Minibinder variants against the ribosomal silencing factor RsfS

The target is the bacterial ribosomal silencing factor RsfS: MTEEDAYKTARQVVEYALTKKAQDIWLMHIGHLSSIADYFVICQGDSEVQVRAIADAIVDGMQDEGVQVWHREGYDYLHWVLLDYVDVVVHVFHKDTRPFYGLERLWGDAEKEIFSE

The starting binder is: SYRFYAFQIVIKLKDGEYTMEELRSLAQEMVKSAREEAGMSDEEIKKVFVEFVSTVVDEEKLKELEKMFEEVLREQ

Predicted starting complex, target first:
Amino acid sequence: MTEEDAYKTARQVVEYALTKKAQDIWLMHIGHLSSIADYFVICQGDSEVQVRAIADAIVDGMQDEGVQVWHREGYDYLHWVLLDYVDVVVHVFHKDTRPFYGLERLWGDAEKEIFSE
Amino acid sequence: SYRFYAFQIVIKLKDGEYTMEELRSLAQEMVKSAREEAGMSDEEIKKVFVEFVSTVVDEEKLKELEKMFEEVLREQ
């Protein structure tokens, strides 16, 4: 359970999110700011259907890589889905919800990589 | 997971649309999940709570919420 392994997990998450056209994907290095996780991945979909598709693509793709999600939340509402991979925490937002919560700003000092179409 | 409940607490504090009973209920779920699913000590759980909450509240509010959280830890 190294930061190198967590980074590989985070990058794999990004790739699976892109297969469902997740937008404005932020990979944030949290580990030097907090003991909570090594990375956050934050992204969005345009609709509840797309949020579900992005989340499912991540869970299914990571399972094919041999990485099981520890917990998942938010499937009943599909405006904020959290996929907890222990060292990596994934947030899939509905586009209308993401700016309201502004999680990126709460850890604004984190180093980040941004992926967009 | 306990992280989900921690995020929910932060969101309610940021919104300003909450009651202390709502926050207490989320804290109870956070503590339950942290103990049962993550095997965390009460000191570790409190550290996470303080870290999350301090991002969105001032020092006076943080002290109030720490007191509430300590009560939740003792009562469960």
């Amino acid at each position: 359970m190294t930061e190198e392994d967590a980074y590989k997990t985070a990058r794999q998450v990004v790739e699976y999110a892109l297969t469902k056209k997740a937008q404005d994907i932020w990979l944030m290095h949290i580990g030097h700011l907090s003991s909570i996780a090594d990375y956050f991945v934050i992204c969005q979909g345009d609709s509840e259907v797309q949020v579900r598709a992005i989340a499912d693509a991540i869970v299914d793709g990571m399972q094919d890589e041999g990485v099981q999600v520890w917990h998942r939340e938010g499937y009943d509402y599909l405006h904020w889905v959290l996929l907890d991979y222990v060292d990596v925490v994934v947030h899939v937002f509905h586009k209308d919800t993401r700016p309201f919560y502004g999680l990126e700003r709460l850890w604004g000092d984190a180093e980040k990589e941004i992926f967009s179409e | 997971s306990y992280r989900f409940y921690a995020f929910q607490i932060v969101i309610k504090l940021k919104d300003g649309e909450y009651t202390m009973e709502e926050l207490r209920s989320l804290a109870q779920e956070m503590v339950k999940s942290a103990r049962e699913e993550a095997g965390m000590s009460d000191e570790e759980i409190k550290k996470v709570f303080v870290e999350f909450v301090s991002t969105v509240v001032d020092e006076e509010k943080l002290k109030e919420l720490e007191k509430m959280f300590e009560e939740v830890l003792r009562e469960q």

Every structure and binding effect described here is a computer prediction, not a measurement.

Q: Is the interaction with the target likely to be reinforced by valine in place of the binder's Glu37 and aspartate in place of its Glu51?

A: No, it is likely left much as is. In the binder's second helix, Glu37 hydrogen-bonds to the target's His71, which valine hardly reaches. In the third helix, Glu51 hydrogen-bonds to the target's Ser34 and rests against Ile36, while the shorter aspartate bonds to Ser35 instead. Gains and losses may offset each other, and the starting binder remains the working design.

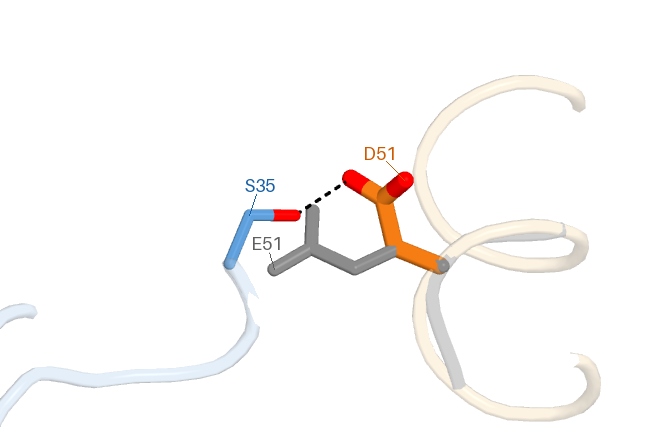
Aspartate (orange) in place of Glu51 (gray) is shown by the target's Ser35 (blue), with the old binder laid onto the new pose. Throughout, dashed lines are the polar contacts of just the one model drawn; the description keeps to bonds found in a majority of the models.

Q: Might a candidate with arginine in place of Ser1 and tyrosine in place of Phe4 be expected to bind more poorly?

A: Yes, poorer binding is expected. Ser1, just ahead of the first helix, hydrogen-bonds to the target's Glu73 and Asp84, and Phe4, within that helix, lies against the target's Glu73 and Leu82. The candidate cannot be placed reliably on the target, so contacts cannot show which mutation is responsible. Neither is kept.

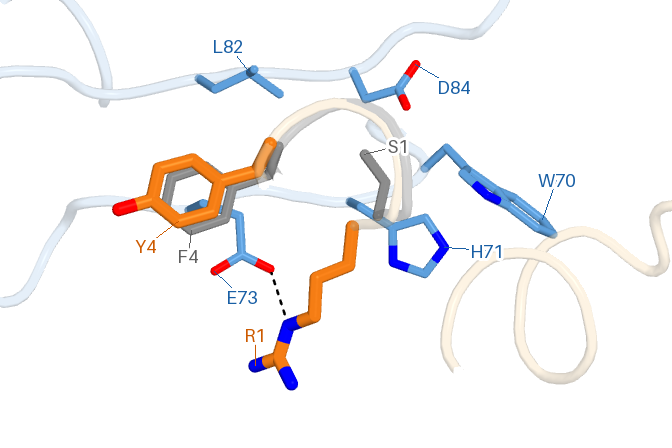
Arginine in place of Ser1 and tyrosine in place of Phe4 appear with the target's Trp70, His71, Glu73, Leu82 and Asp84.

Q: Does lysine in place of Arg3 reduce the binder's predicted affinity?

A: No, predicted affinity increases greatly. From the first helix, both side chains form a salt bridge with the target's Asp84 and hydrogen-bond to its backbone at Ile36 and Val86. Lysine no longer leans on Val86, and the binder's Phe7 now meets the target's Ile36. Perhaps a compact amino group fits here better than arginine's broad tip, though such similar contacts hardly explain so large a gain. Lys3 joins the working design.

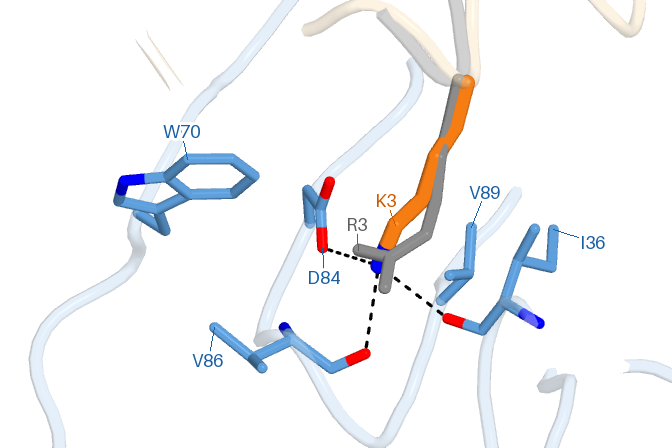
Lysine in place of Arg3 is shown among the target's Ile36, Trp70, Asp84, Val86 and Val89.

Q: Is histidine in place of Glu37 likely to reinforce the interaction?

A: No, it likely undermines it. Histidine touches the target's His71 without glutamate's hydrogen bond, and the binder's Ser1 loses contact with the target's Trp70. The missing bond may contribute, although the earlier valine candidate lost it at no clear cost in a different sequence context. Glu37 stays.

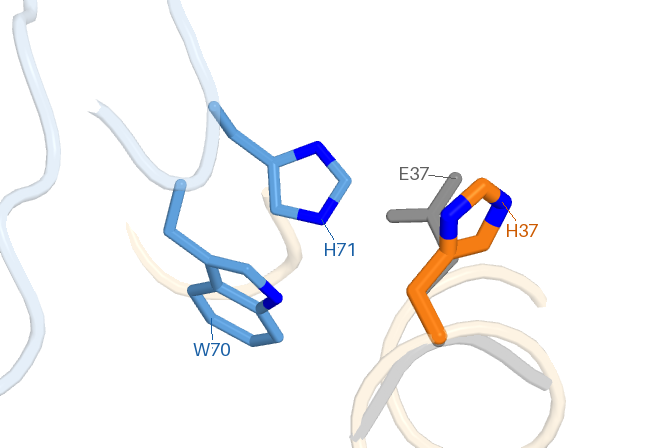
Histidine in place of Glu37 is drawn beside the target's Trp70 and His71.

Q: Might serine in place of Glu37, with glycine in place of Ala38, be expected to weaken binding?

A: Yes, weaker binding is expected. Serine keeps contact with the target's His71 but not the hydrogen bond. Glycine, lacking alanine's methyl group, only grazes the target's Trp70, which the binder's Ser1 also leaves. Glycine may loosen the second helix too, but the two effects cannot be separated, and both mutations are dropped.

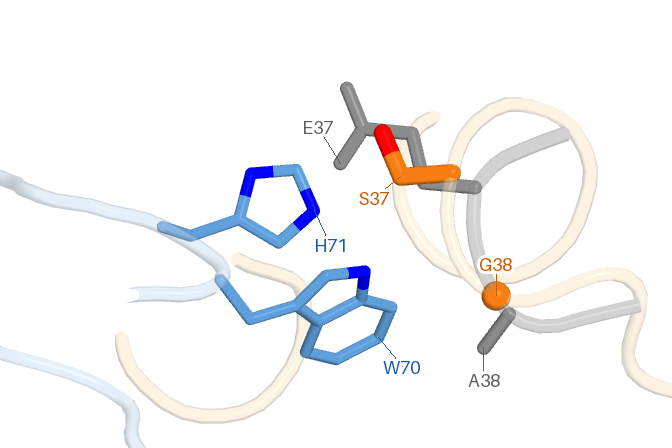
Serine in place of Glu37 and glycine in place of Ala38 appear with the target's Trp70 and His71.

Q: Do phenylalanine in place of Tyr2 and methionine in place of Glu37 reduce the modelled affinity?

A: Yes, modelled affinity decreases. Tyr2, at the start of the first helix, rests on the target's Trp70, whereas phenylalanine finds no lasting contact. Methionine lies against the target's His71 without a hydrogen bond, and the binder's Ser1 again parts from Trp70. A looser hold on these neighboring target residues may be the cause, through either mutation or both. The working design is unchanged.

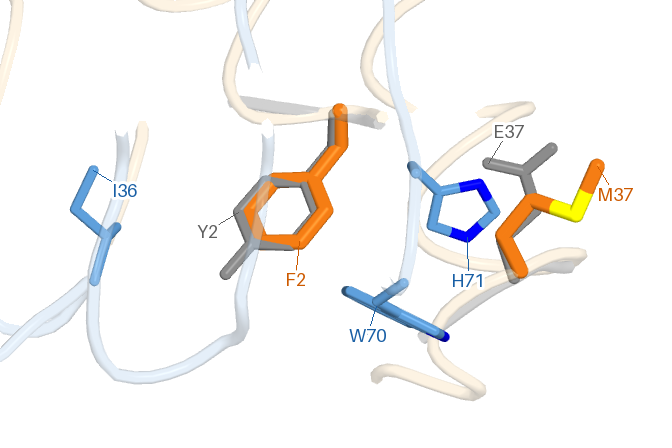
Phenylalanine in place of Tyr2 and methionine in place of Glu37 are shown with the target's Ile36, Trp70 and His71.

Q: Is the interaction likely to be reinforced by lysine in place of Phe4?

A: No, it is likely undermined severely. In the working design, Phe4 covers Glu73, Trp80 and Leu82 on the target's strands. Lysine reaches the same residues and adds a hydrogen bond to the backbone of Trp80, while the binder's Tyr2 comes away from the target's Trp70. That bond probably cannot repay the cost of removing a ring and drawing a charge out of water onto a largely nonpolar patch. Phe4 is retained.

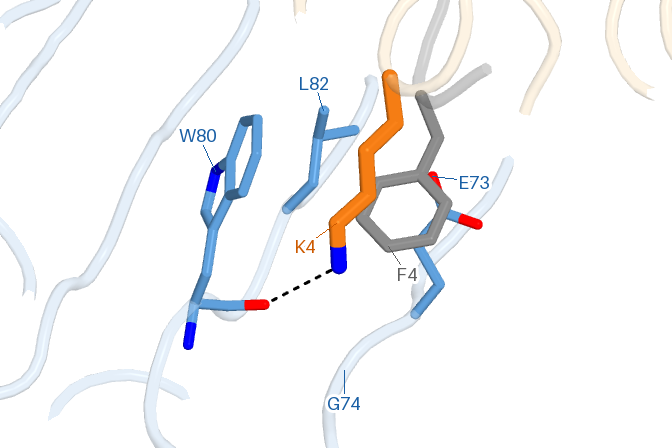
Lysine in place of Phe4 is drawn with the target's Glu73, Gly74, Trp80 and Leu82.

Q: Might a candidate with only tyrosine in place of Phe4 be expected to bind more poorly?

A: No; predicted binding is similar. Tyrosine keeps an aromatic ring against the target's Glu73, Trp80 and Leu82, and its hydroxyl gains no bond to the target. This suggests that arginine at position 1 was the trouble in the earlier pair, although that candidate also still carried Arg3. The working design keeps phenylalanine.

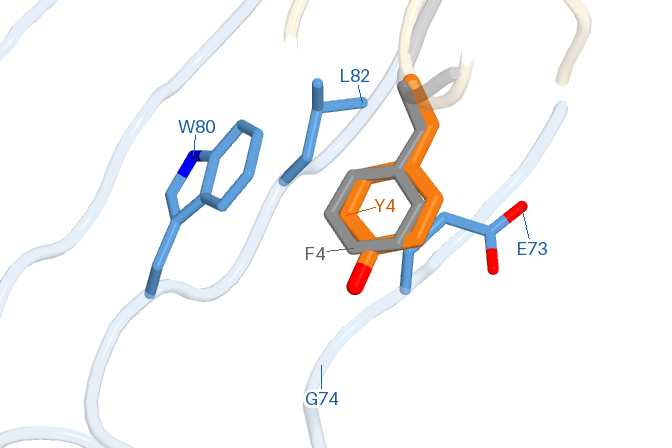
Tyrosine in place of Phe4 appears beside the target's Glu73, Gly74, Trp80 and Leu82.

Q: Do methionine in place of Val10 and phenylalanine in place of Ile11 reduce the computed affinity?

A: No, computed affinity increases. Both positions lie in the first helix. Val10 scarcely reaches the target's Leu106, but the longer methionine settles against both Leu106 and Trp107. Phenylalanine meets the target's Trp80, Tyr101 and Leu103, as isoleucine does. Elsewhere, the binder's Asp15 and Thr55 pick up contact with the target's Phe100 and Leu106, respectively. Larger side chains plausibly cover this hydrophobic surface more fully, though neither mutation can be credited alone. Both enter the working design.

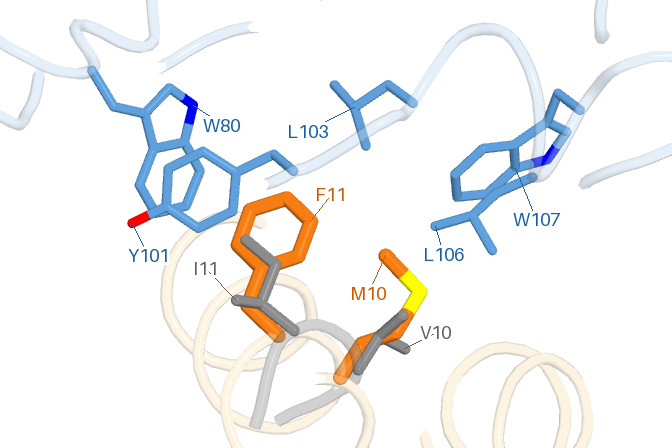
Methionine in place of Val10 and phenylalanine in place of Ile11 are shown with the target's Trp80, Tyr101, Leu103, Leu106 and Trp107.

Q: Is serine in place of Asp15 likely to reinforce the interaction?

A: No, it likely leaves it about the same. Either side chain touches the target's Phe100 from the first helix, which suggests that this contact needs no charge. The binder's Lys14 slips off the target's Leu106 with little apparent effect. Asp15 stays.

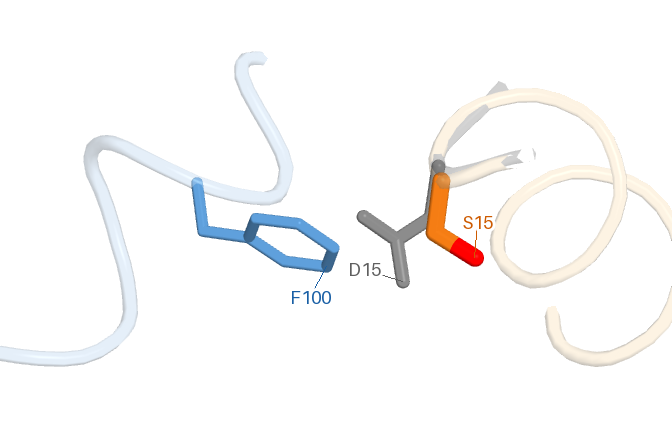
Serine in place of Asp15 is drawn next to the target's Phe100.

Q: Might a candidate with valine in place of Phe4 be expected to bind more poorly?

A: Yes, poorer binding is expected. Valine still touches the target's Glu73 and Leu82 but falls short of Trp80. The binder's Gln8 also loses that tryptophan, and its Lys14 loses the target's Leu106. A small branched side chain seems unable to span the patch that a ring covers, and valine is not adopted.

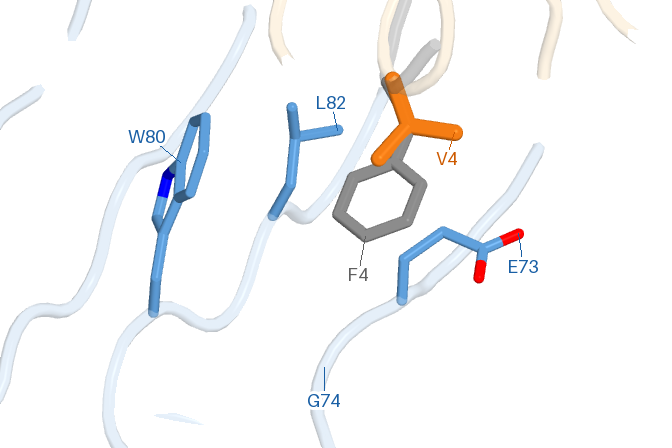
Valine in place of Phe4 appears with the target's Glu73, Gly74, Trp80 and Leu82.

Q: Does leucine in place of Phe4 reduce the predicted affinity?

A: Yes, predicted affinity decreases. Though larger than valine, leucine holds only the target's Glu73, losing Trp80 and Leu82. The binder's Gln8 also leaves Trp80, and the target's Leu106 trades contact with the binder's Lys14 and Thr55 for its Phe11. Hydrophobic character alone appears insufficient at position 4, where a flat ring seems to matter. Phe4 remains.

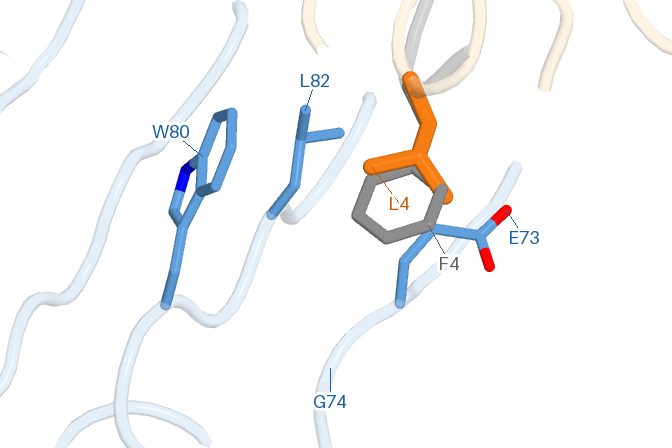
Leucine in place of Phe4 is shown by the target's Glu73, Gly74, Trp80 and Leu82.

Q: Is the interaction likely to be reinforced by aspartate in place of Ala38?

A: No, it is likely little changed. Alanine's nonpolar contact with the target's Trp70 gives way to a hydrogen bond, while the binder's Ser1 and Tyr2 both lose touch with that tryptophan. The exchange may be roughly even, and the working design keeps Ala38.

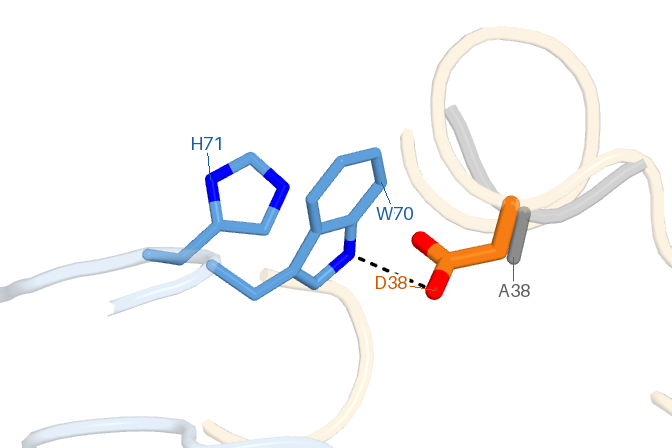
Aspartate in place of Ala38 is drawn with the target's Trp70 and His71.

Q: Might asparagine in place of Lys3, with histidine in place of Met10, be expected to weaken binding?

A: Yes, far weaker binding is expected. No dependable bound arrangement emerges, so the new contacts are unknown. Asparagine is short and neutral and cannot reproduce lysine's salt bridge to the target's Asp84. Histidine, more polar than methionine, may suit the target's Leu106 and Trp107 less well. Either could contribute, and neither is carried forward.

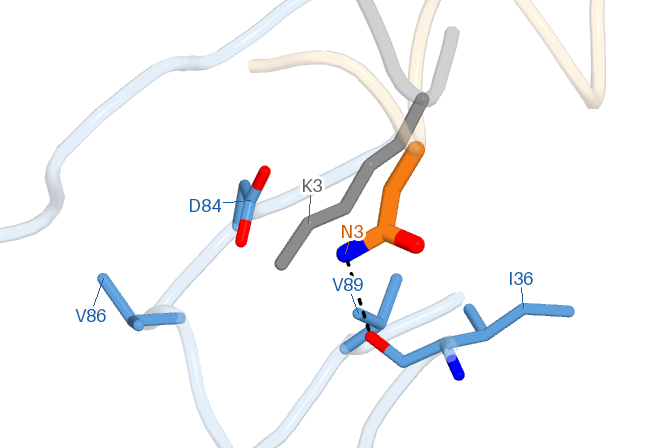
Asparagine in place of Lys3 appears with the target's Ile36, Asp84, Val86 and Val89.

Q: Does lysine in place of Thr55 reduce the modelled affinity?

A: No, modelled affinity increases. Threonine, in the third helix, simply rests against the target's Leu106. Lysine keeps that contact, extends to the target's Trp107 and hydrogen-bonds to the backbone of Leu106. Its long hydrocarbon stem probably suits these nonpolar residues while bringing the amino group within reach of a backbone oxygen. Lys55 joins the working design.

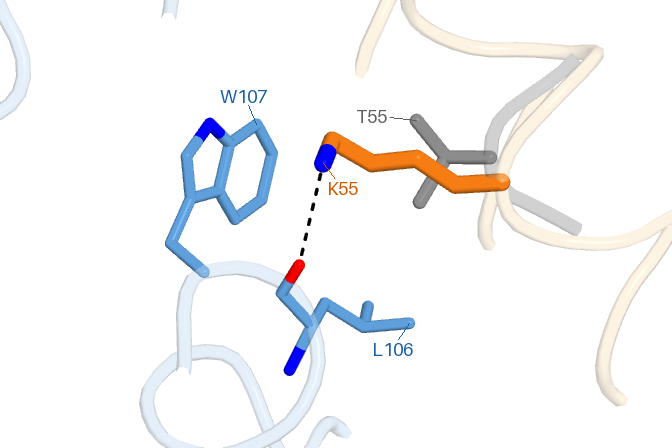
Lysine in place of Thr55 is shown beside the target's Leu106 and Trp107.

Q: Is the interaction likely to be reinforced by phenylalanine in place of Lys3?

A: No, it is likely undermined badly. The ring lies against the target's Ile36, Leu82, Asp84 and Val89, but the salt bridge and backbone hydrogen bonds vanish. The binder's Ser1 and Tyr2 also leave the target's Trp70, and the binder's Phe4 leaves the target's Trp80. Covering an aspartate without supplying a countercharge is probably costly. Lys3 stays.

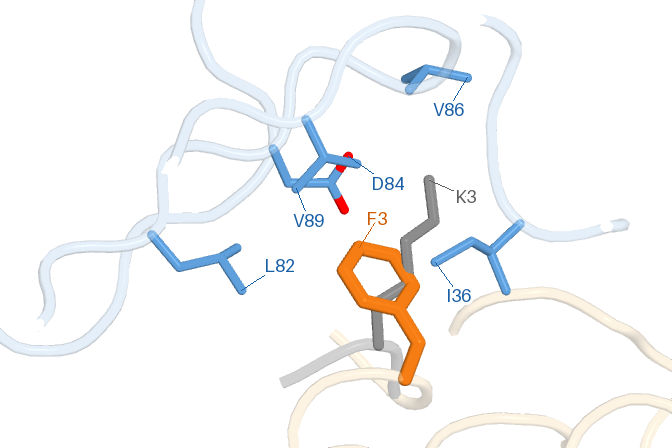
Phenylalanine in place of Lys3 is drawn among the target's Ile36, Leu82, Asp84, Val86 and Val89.

Q: Which candidate ranks best overall?

A: The best has lysine in place of Arg3, methionine in place of Val10, phenylalanine in place of Ile11 and lysine in place of Thr55. It is predicted to bind far better than the starting binder, and its interface is modelled with confidence.

Its sequence is: SYKFYAFQIMFKLKDGEYTMEELRSLAQEMVKSAREEAGMSDEEIKKVFVEFVSKVVDEEKLKELEKMFEEVLREQ

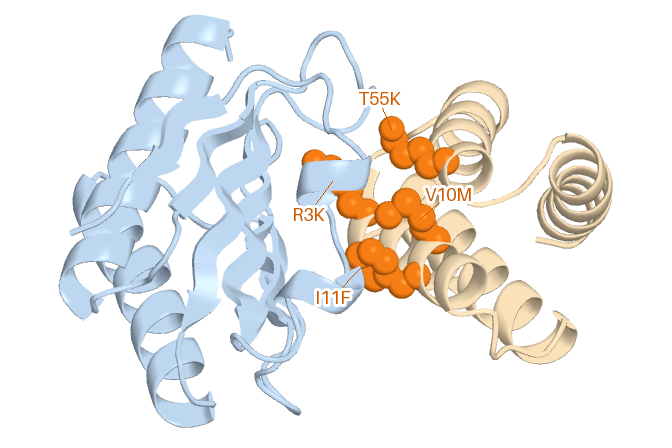
The whole final complex is shown with the target pale blue, the binder pale orange and the side chains that differ from the start as orange spheres.

Q: What does this target want from a binder?

A: The predictions favor an interface carried mainly by the binder's first helix. At position 3 they favor lysine, well ahead of arginine, to pair with the target's Asp84 and bond to nearby backbone. Position 4 does best with an aromatic ring, phenylalanine or tyrosine, over the target's Glu73, Trp80 and Leu82. The binder's Phe7, never varied, sits among the target's Phe40, Trp80, Leu82, Leu103 and Trp107. Methionine and phenylalanine at positions 10 and 11, tested as a pair, are favored on the adjoining hydrophobic surface.

From the other helices, the predictions favor lysine at position 55, reaching the target's Leu106 and Trp107, and keeping glutamate at position 37, opposite the target's His71, since no candidate replacing it comes out ahead. Serine at position 15 and aspartate at position 38 are tolerated without benefit. The predictions argue against an uncharged residue at position 3, against lysine or an aliphatic side chain at position 4 and, less certainly, against arginine at position 1.